User: A loop isoleucine, with three binder side chains resting against it, marks this site on the phage head-tail joining protein from Gemmata sp. SH-PL17. The binder is a 94-residue helical minibinder.

The target sequence is MALDLSGDWALIDDPITISYESRLTENTYSAPAAVSYAQRNDVTKEDLDALSAFISKGLLQKDATVFHVWTAKLNGTVPAIKDRVTYAGEKWTVQIVGIRDRDANGPQRHRLVCSKFQG

The starting binder is SSEPRRALRRAKELAEELPPPAREEFEDIRELLLNATSAINLARQLLSIVDLLEANGIKSEAFETIERLARRLIEADSPEVFEEVRGIVREVMN

The predicted pose of the binder on its target:
């Protein structure tokens, strides 16, 4: 049997639920959708360096975050730059979309480096 | 060939000259673009190419054409338009 990572979301500790809005045009979004079994991590120094190059010099660790989202929990949505995440009353703009956990069916997890939404 | 094909080819050429971290990000977008199965997801990955290049200080007349292509995908919401654009994407992006 080929490698299948699509069920790995079930193994994470302390999963969170986020609200996910897909950017459709310049300033319009899809209706918010709940994405379960997400995971939040602090940004790395490399993440901050990448964001600071185009978002804001002096970006603080508290102004950025990482969300991991599983393809199986996205209901056919594929993450993209400028999507918006809401969690715990704060909004975040997706600035970098990384692919993690590829298998024979493609990307199974996305790593979303986000900056705090300013608007 | 058509204007959308030329614009995508130009964006790919510009992306291939990005520094390594941004180049890797382009390759992830390219994978998502080639694997898109809906007009909305295809359009959003097309917009991500423009966003990535602009974030890296690149400007090109091709971006307006790519943005129009993405808008056409969303507004038409049509299997025929999706297959037309997907064919162009696959030809240019492999």
């Amino acid at each position: 049997m080929a490698l299948d990572l699509s069920g790995d979301w079930a193994l994470i500790d302390d999963p969170i639920t986020i609200s996910y809005e897909s950017r459709l045009t310049e300033n319009t979004y899809s209706a918010p959708a709940a994405v379960s079994y997400a995971q939040r991590n602090d940004v790395t120094k490399e993440d901050l360096d990448a964001l600071s190059a185009f978002i804001s010099k002096g970006l603080l660790q508290k102004d950025a975050t990482v969300f991991h989202v599983w393809t199986a929990k996205l209901n056919g949505t594929v993450p993209a730059i400028k999507d918006r995440v809401t969690y715990a009353g704060e909004k975040w703009t997706v600035q970098i979309v990384g692919i993690r956990d590829r298998d024979a069916n493609g990307p199974q997890r996305h790593r979303l480096v986000c900056s705090k939404f300013q608007g | 060939s058509s204007e959308p094909r030329r614009a995508l080819r130009r964006a790919k050429e510009l992306a291939e000259e990005l520094p390594p971290p941004a180049r890797e990000e382009f390759e992830d977008i390219r994978e998502l673009l080639l694997n898109a199965t809906s007009a909305i997801n295809l359009a959003r990955q097309l917009l991500s190419i423009v966003d990535l290049l602009e974030a890296n200080g690149i400007k090109s007349e091709a971006f307006e054409t790519i943005e129009r292509l993405a808008r056409r995908l969303i507004e038409a919401d049509s299997p025929e338009v999706f297959e037309e654009v997907r064919g162009i994407v696959r030809e240019v992006m492999n």

How do they meet?

Expert: The binder's second helix lies against that isoleucine, target Ile99, and nearby Arg102. Its third helix follows the target loop from Gly76 to Ile81, and its fourth reaches target Leu24. All structures and binding outcomes here are computed, and none is tested experimentally. Each round compares a binder variant with the baseline, the best design so far.

User: Is Glu25→Asn a help, a hindrance or neither?

Expert: A large predicted help, and it becomes the baseline. Glu25 rests against target Ile96, which Asn25 only grazes. Binder Asp51 gains contact with target Lys82, while binder Ile74 slips from target Leu24. These shifts don't explain so large a gain, though removing a charge beside a hydrophobic residue may contribute.

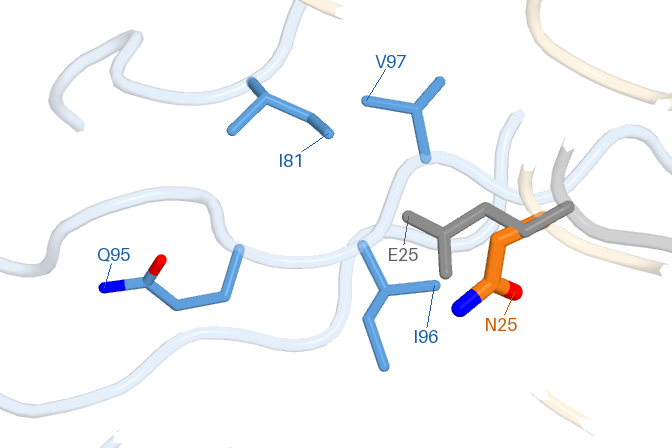
Glu25→Asn near target Gln95, Ile96 and Val97, with the old side chain gray, the new one orange and target residues blue. Throughout, dashed lines are the polar contacts of just the one model drawn; only those that persist from model to model count as bonds in the text.

User: How does Ile40→Thr fare against the baseline?

Expert: It fares worse in the predictions. Both side chains only brush target Leu24, and binder Ile74 regains its contact there, so the contacts leave the drop unexplained.

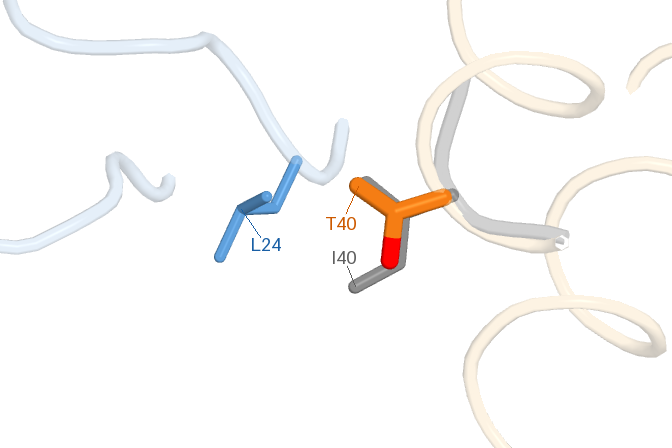
Ile40→Thr beside target Leu24.

User: I'm considering Glu31→Trp. Does it bind better or worse?

Expert: Neither; predicted binding is about the same, so Glu31 stays. Tryptophan keeps contact with target Ile99 and Arg102 and reaches Gly106 and Pro107. But binder positions 28 and 31 lose their salt bridges to Arg102, and binder Asn41 loses its hydrogen bonds to the target backbone. Added surface seems to offset lost polar contacts.

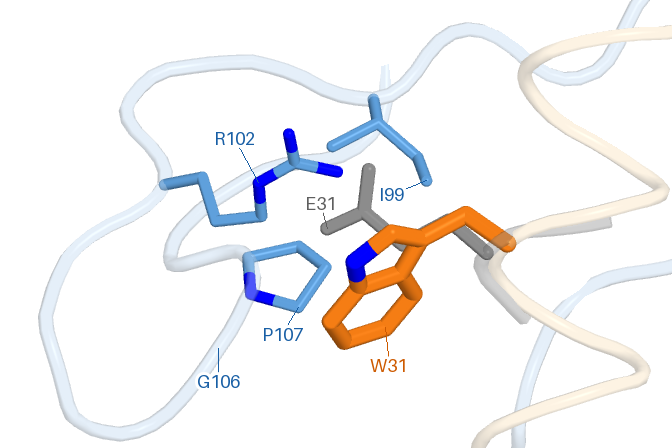
Glu31→Trp with target Ile99, Arg102, Gly106 and Pro107.

User: Does Ala55→Glu lose or gain affinity?

Expert: It gains a great deal of predicted affinity and joins the baseline. Alanine touches target Phe54, whereas glutamate forms a salt bridge with target Lys82. Binder Asn25 also settles against target Ile96 and gains a hydrogen bond to the Gln95 backbone, and binder Pro21 meets target Ala50. The charge pair plausibly helps seat this end of the binder.

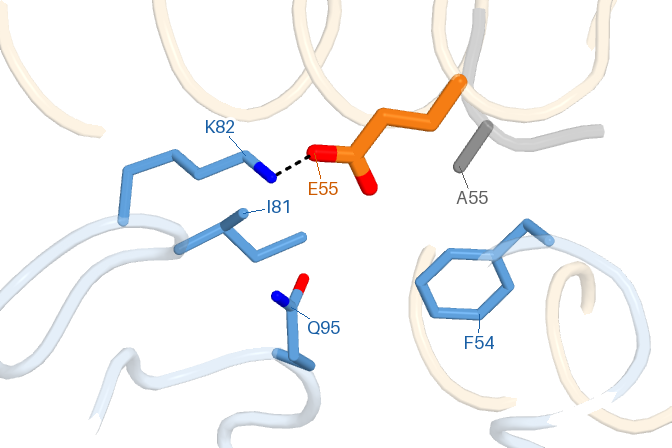
Ala55→Glu with target Phe54, Ile81, Lys82 and Gln95.

User: Does Asn25→Lys leave binding unchanged?

Expert: No, predicted binding falls sharply. Asparagine hydrogen-bonds to the backbone of target Gln95 and Val97, while the lysine variant has no reliable placement on the target. A long, charged chain probably cannot replace that short amide.

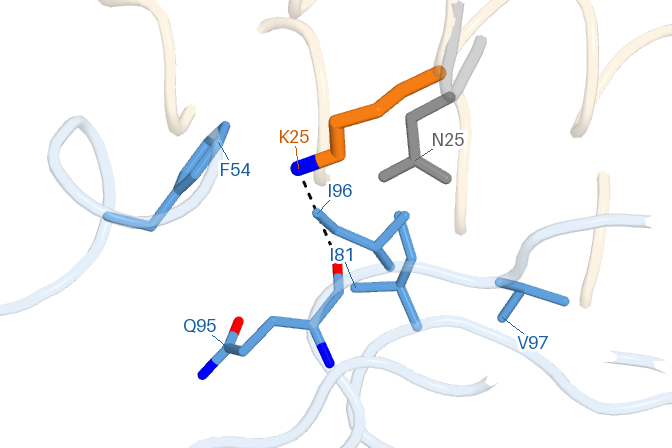
Asn25→Lys near target Gln95, Ile96 and Val97.

User: Would the binder bind better or worse after Leu32→Ile?

Expert: Worse, by prediction. Leucine nestles among target Val78, Val97, Ile99 and His110, and isoleucine loses Val78. Branching closer to the backbone seems to suit this hydrophobic patch less well.

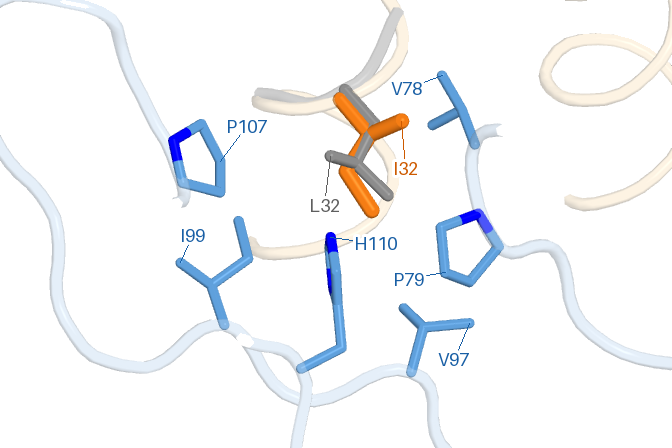
Leu32→Ile among target Val78, Val97, Ile99 and His110.

User: What is your verdict on Arg23→Gln/Ile40→Arg/Ile74→Tyr?

Expert: A large predicted hindrance. Tyr74 lies more fully against target Leu24 than isoleucine does, but Arg40 makes no lasting contact, and binder position 23 has none either way. Binder Asn25 loses target Gln95 and Ile96, and binder Pro21 loses target Ala50. No single substitution can be blamed.

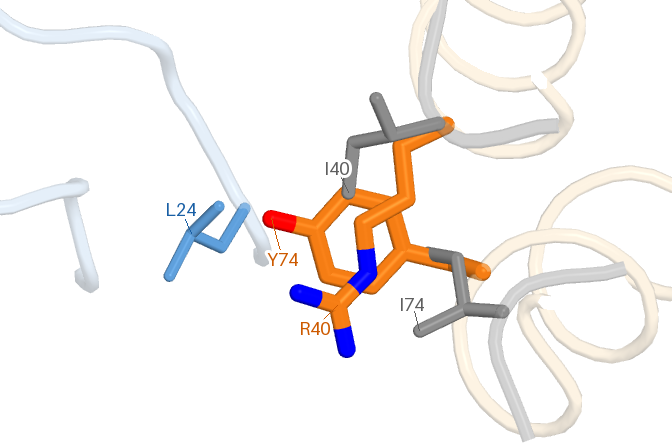
Ile40→Arg and Ile74→Tyr near target Leu24.

User: How does Ile40→Arg/Thr65→Ile/Ile74→Tyr compare?

Expert: It fares far worse in the model. Tyr74 again meets target Leu24, binder positions 40 and 65 make no lasting contact, and binder Asn25 loses its bond to target Val97. Arg40 is a suspect, since threonine there also hurts, but it is never tested alone.

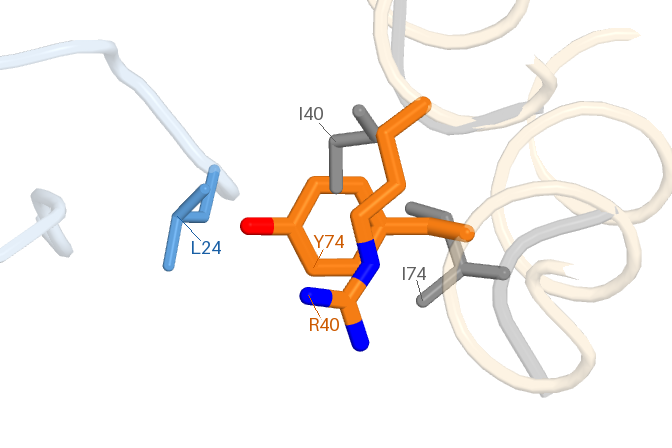
Ile40→Arg and Ile74→Tyr beside target Leu24.

User: If I order Leu32→Phe, should I expect better or worse binding?

Expert: Much worse is the prediction. Leucine's fit against target Val78, Val97, Ile99 and His110 gives way to an uncertain complex. Together with the isoleucine result, this suggests that shape matters here as well as hydrophobicity.

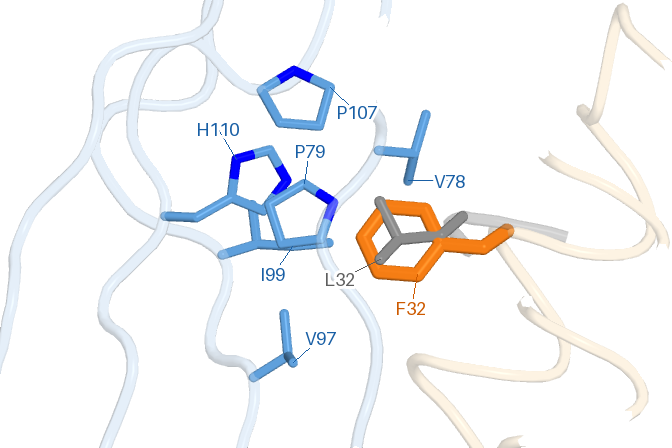
Leu32→Phe with target Val78, Val97, Ile99 and His110.

User: Is affinity gained or lost with Gln45→Arg?

Expert: Predicted affinity drops steeply. Glutamine hydrogen-bonds to the backbone of target Pro79, and with arginine no dependable binding arrangement emerges. The longer, charged side chain may not fit so near the loop.

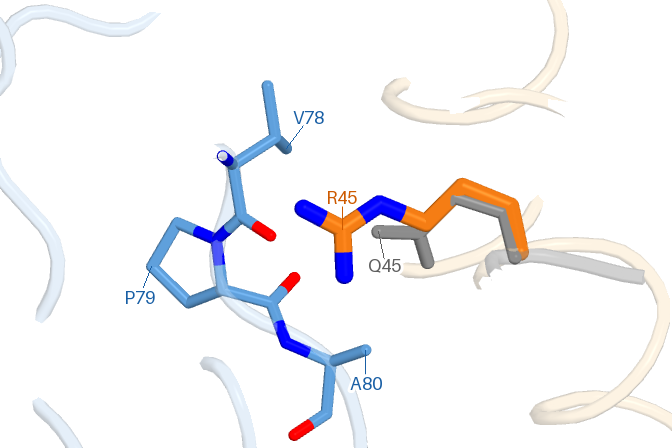
Gln45→Arg laid onto the earlier design's pose, beside target Val78, Pro79 and Ala80.

User: Does binding stay the same with Asn41→Arg?

Expert: No, it is predicted to fall a long way. Asparagine bonds to the backbone of target Gly76 and rests on Val78, while the arginine variant cannot be placed with confidence. This loop again seems to prefer a compact, neutral partner.

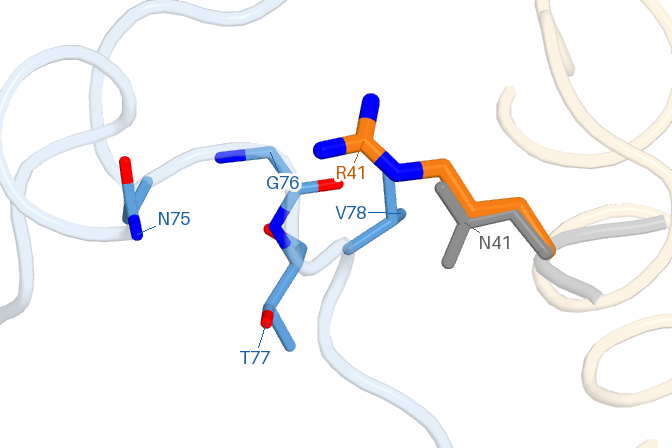
Asn41→Arg laid onto the earlier design's pose, beside target Gly76, Thr77 and Val78.

User: Better or worse after Pro21→Ala/Glu67→Lys/Ile74→Tyr?

Expert: Better, as modeled, and all three enter the baseline. Ala21 keeps proline's contact with target Ala50. Lys67 forms a salt bridge with target Glu26, where glutamate has no steady partner. Tyr74 covers target Leu24 and Thr25, going beyond isoleucine's light touch on Leu24. Binder Arg44 and Leu47 also close in on this loop. Opposite charges and broader coverage could both help, but the credit belongs to the set.

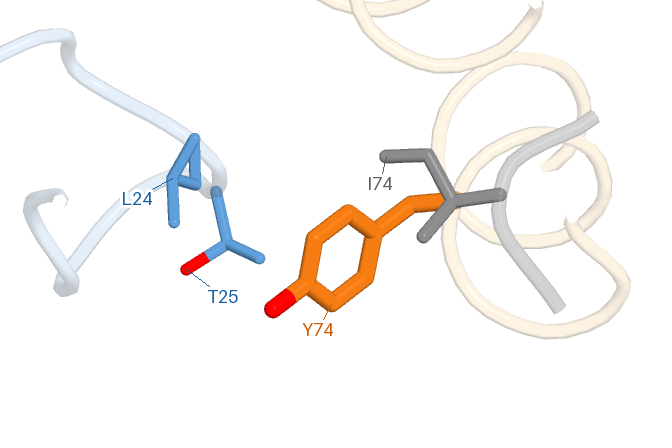
Ile74→Tyr against target Leu24 and Thr25.

User: Does Asn25→Ile/Glu55→Val/Tyr74→Ser help or hinder?

Expert: It hinders greatly in the predictions. Ile25 touches target Phe54 and Ile96 but cannot make asparagine's hydrogen bonds. Val55 trades the salt bridge with target Lys82 for contact with Phe54, and Ser74 hardly reaches target Leu24. Several interactions vanish together, so their separate costs are unclear.

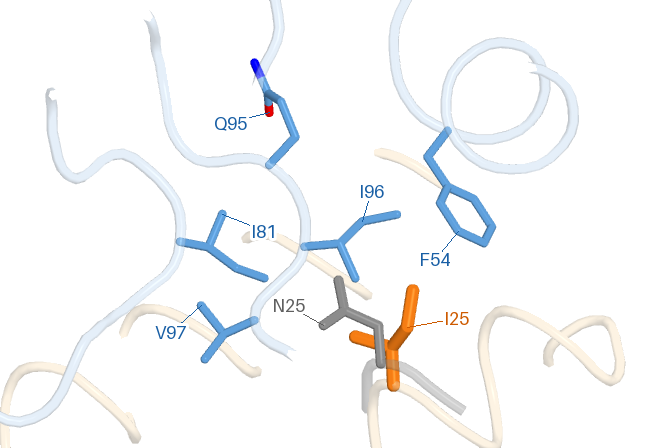
Asn25→Ile near target Phe54, Gln95, Ile96 and Val97.

User: How does Asn25→Met fare?

Expert: Far worse, by prediction. Methionine also touches target Phe54 and Ile96 while giving up the bonds to Gln95 and Val97. Binder Asp28 loses its bond to the target Ile99 backbone, and binder Ala21 and Ile29 lose target Ala50 and Ile81. Asparagine's backbone bonds appear to hold this helix in place.

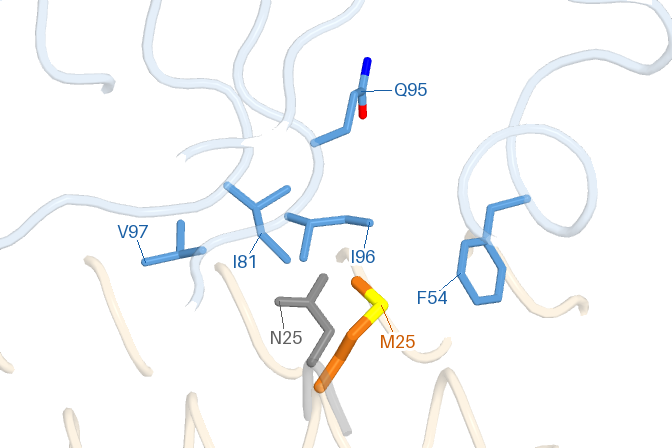
Asn25→Met near target Phe54, Gln95, Ile96 and Val97.

User: On the present baseline, does Glu31→Trp bind better or worse?

Expert: Neither; the prediction is again about level, and glutamate stays. Tryptophan reaches target Gly106 and Pro107 at the price of the salt bridges from binder Asp28 and Glu31 to target Arg102, apparently an even trade.

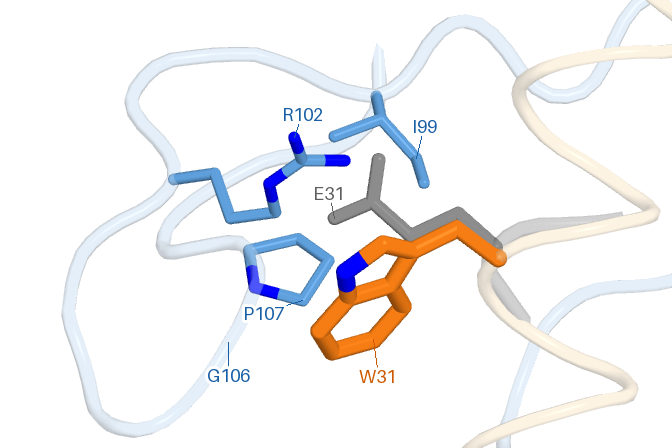
Glu31→Trp beside target Ile99, Arg102, Gly106 and Pro107.

User: Does Ala21→Trp/Leu32→Ile/Arg71→Tyr gain or lose affinity?

Expert: It loses much of its predicted affinity. Trp21 spreads from target Ala50 onto Phe54 and Ile96, while binder Asn25 loses Ile96 and its bond to Gln95, perhaps through crowding. Ile32 drops target Val97 and His110, and Tyr71, like arginine, only skims target Glu26. Ile32 is unfavorable alone, but may not account for the whole loss.

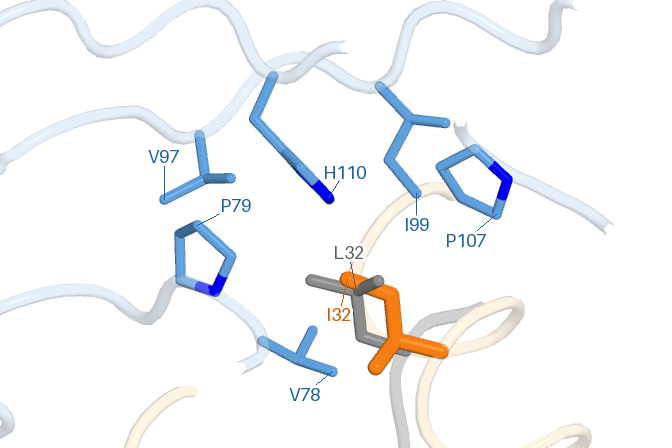
Leu32→Ile near target Val78, Val97, Ile99 and His110.

User: Does Leu47→Gln leave binding unchanged?

Expert: Yes, roughly, in the predictions, and leucine stays. Leucine lies against target Arg23 and Thr25, while glutamine just grazes Arg23, and binder Arg44 loses some packing too. Those contacts seem to contribute little.

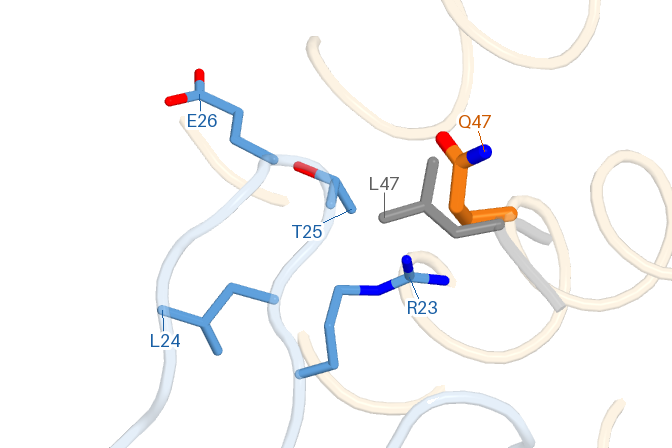
Leu47→Gln beside target Arg23, Leu24, Thr25 and Glu26.

User: Would binding be better or worse after Asn56→Asp?

Expert: Much worse, according to the model. Asparagine only brushes target Ala53 and Phe54, and aspartate has no steady contact. Binder Arg44 and Leu47 lose some packing around target Arg23 to Thr25. An extra negative charge beside binder Glu55 may be unwelcome, but the contacts don't explain the size of the drop.

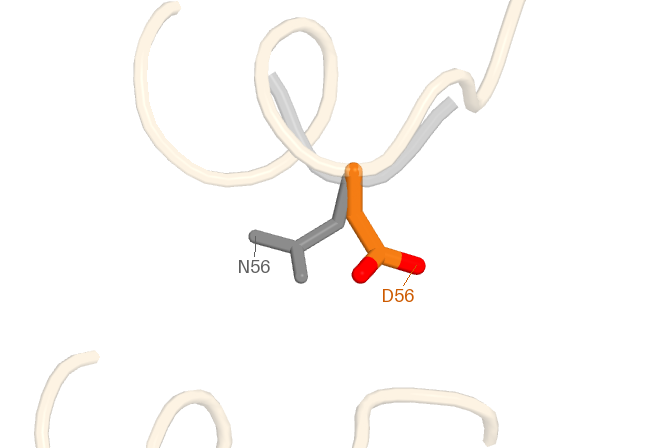
Asn56→Asp, with the old binder laid onto the new pose and no target residue close enough to draw.

User: Is Glu55→Phe a help or a hindrance?

Expert: A large predicted hindrance. Phenylalanine touches target Phe54 and Lys82 but forfeits the salt bridge, and binder Asn25 loses both bonds to the target backbone. As with alanine here, contact with Phe54 seems a poor substitute for pairing with Lys82.

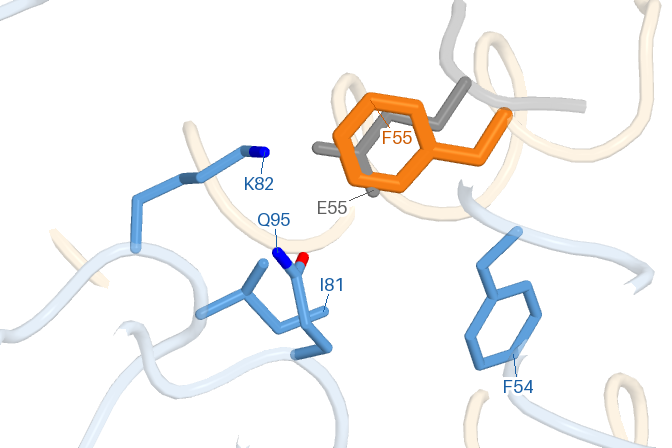
Glu55→Phe with target Phe54, Ile81, Lys82 and Gln95.

User: Which design comes out best, and what does this target want?

Expert: The best carries Pro21→Ala/Glu25→Asn/Ala55→Glu/Glu67→Lys/Ile74→Tyr. It is predicted to bind far better than the starting design, with a confidently modeled interface.

Its sequence is SSEPRRALRRAKELAEELPPAARENFEDIRELLLNATSAINLARQLLSIVDLLEENGIKSEAFETIKRLARRLYEADSPEVFEEVRGIVREVMN

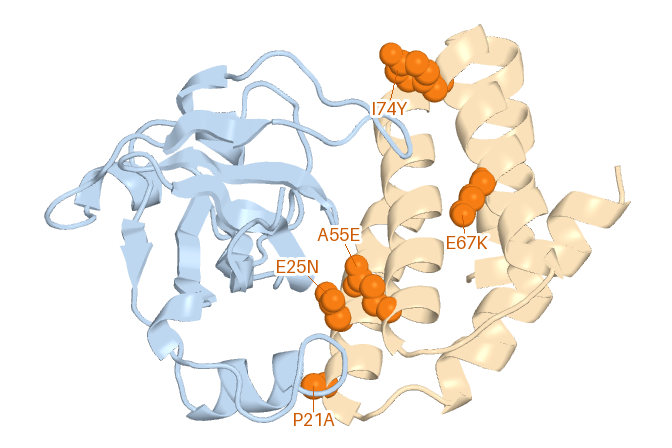
The final complex, with the target pale blue, the binder pale orange and side chains that differ from the start as orange spheres.

The predictions favor neutral amides facing the target's exposed backbone: binder Asn25 at Gln95 and Val97, Asn41 at Gly76, and Gln45 at Pro79. They favor leucine at binder position 32, among target Val78, Val97, Ile99 and His110, and glutamate at 55, opposite target Lys82. Binder Lys67 and Tyr74 complement the target's Leu24 to Glu26 loop, though their benefit appears only together with Ala21.

Binder Asp28, Arg44 and Asp51 pair with target Arg102, Asp83 and Arg23, respectively, and binder Ser48 bonds to the target Ile81 backbone, but none of these is varied. Binder positions 31 and 47 tolerate the replacements tried, while Ile40 and Asn56 are best kept despite their scant contact. The predictions argue against long, charged side chains at binder positions 25, 41 and 45, against isoleucine or phenylalanine at 32, and against trading hydrogen bonds or the Lys82 salt bridge for hydrophobic contact with target Phe54.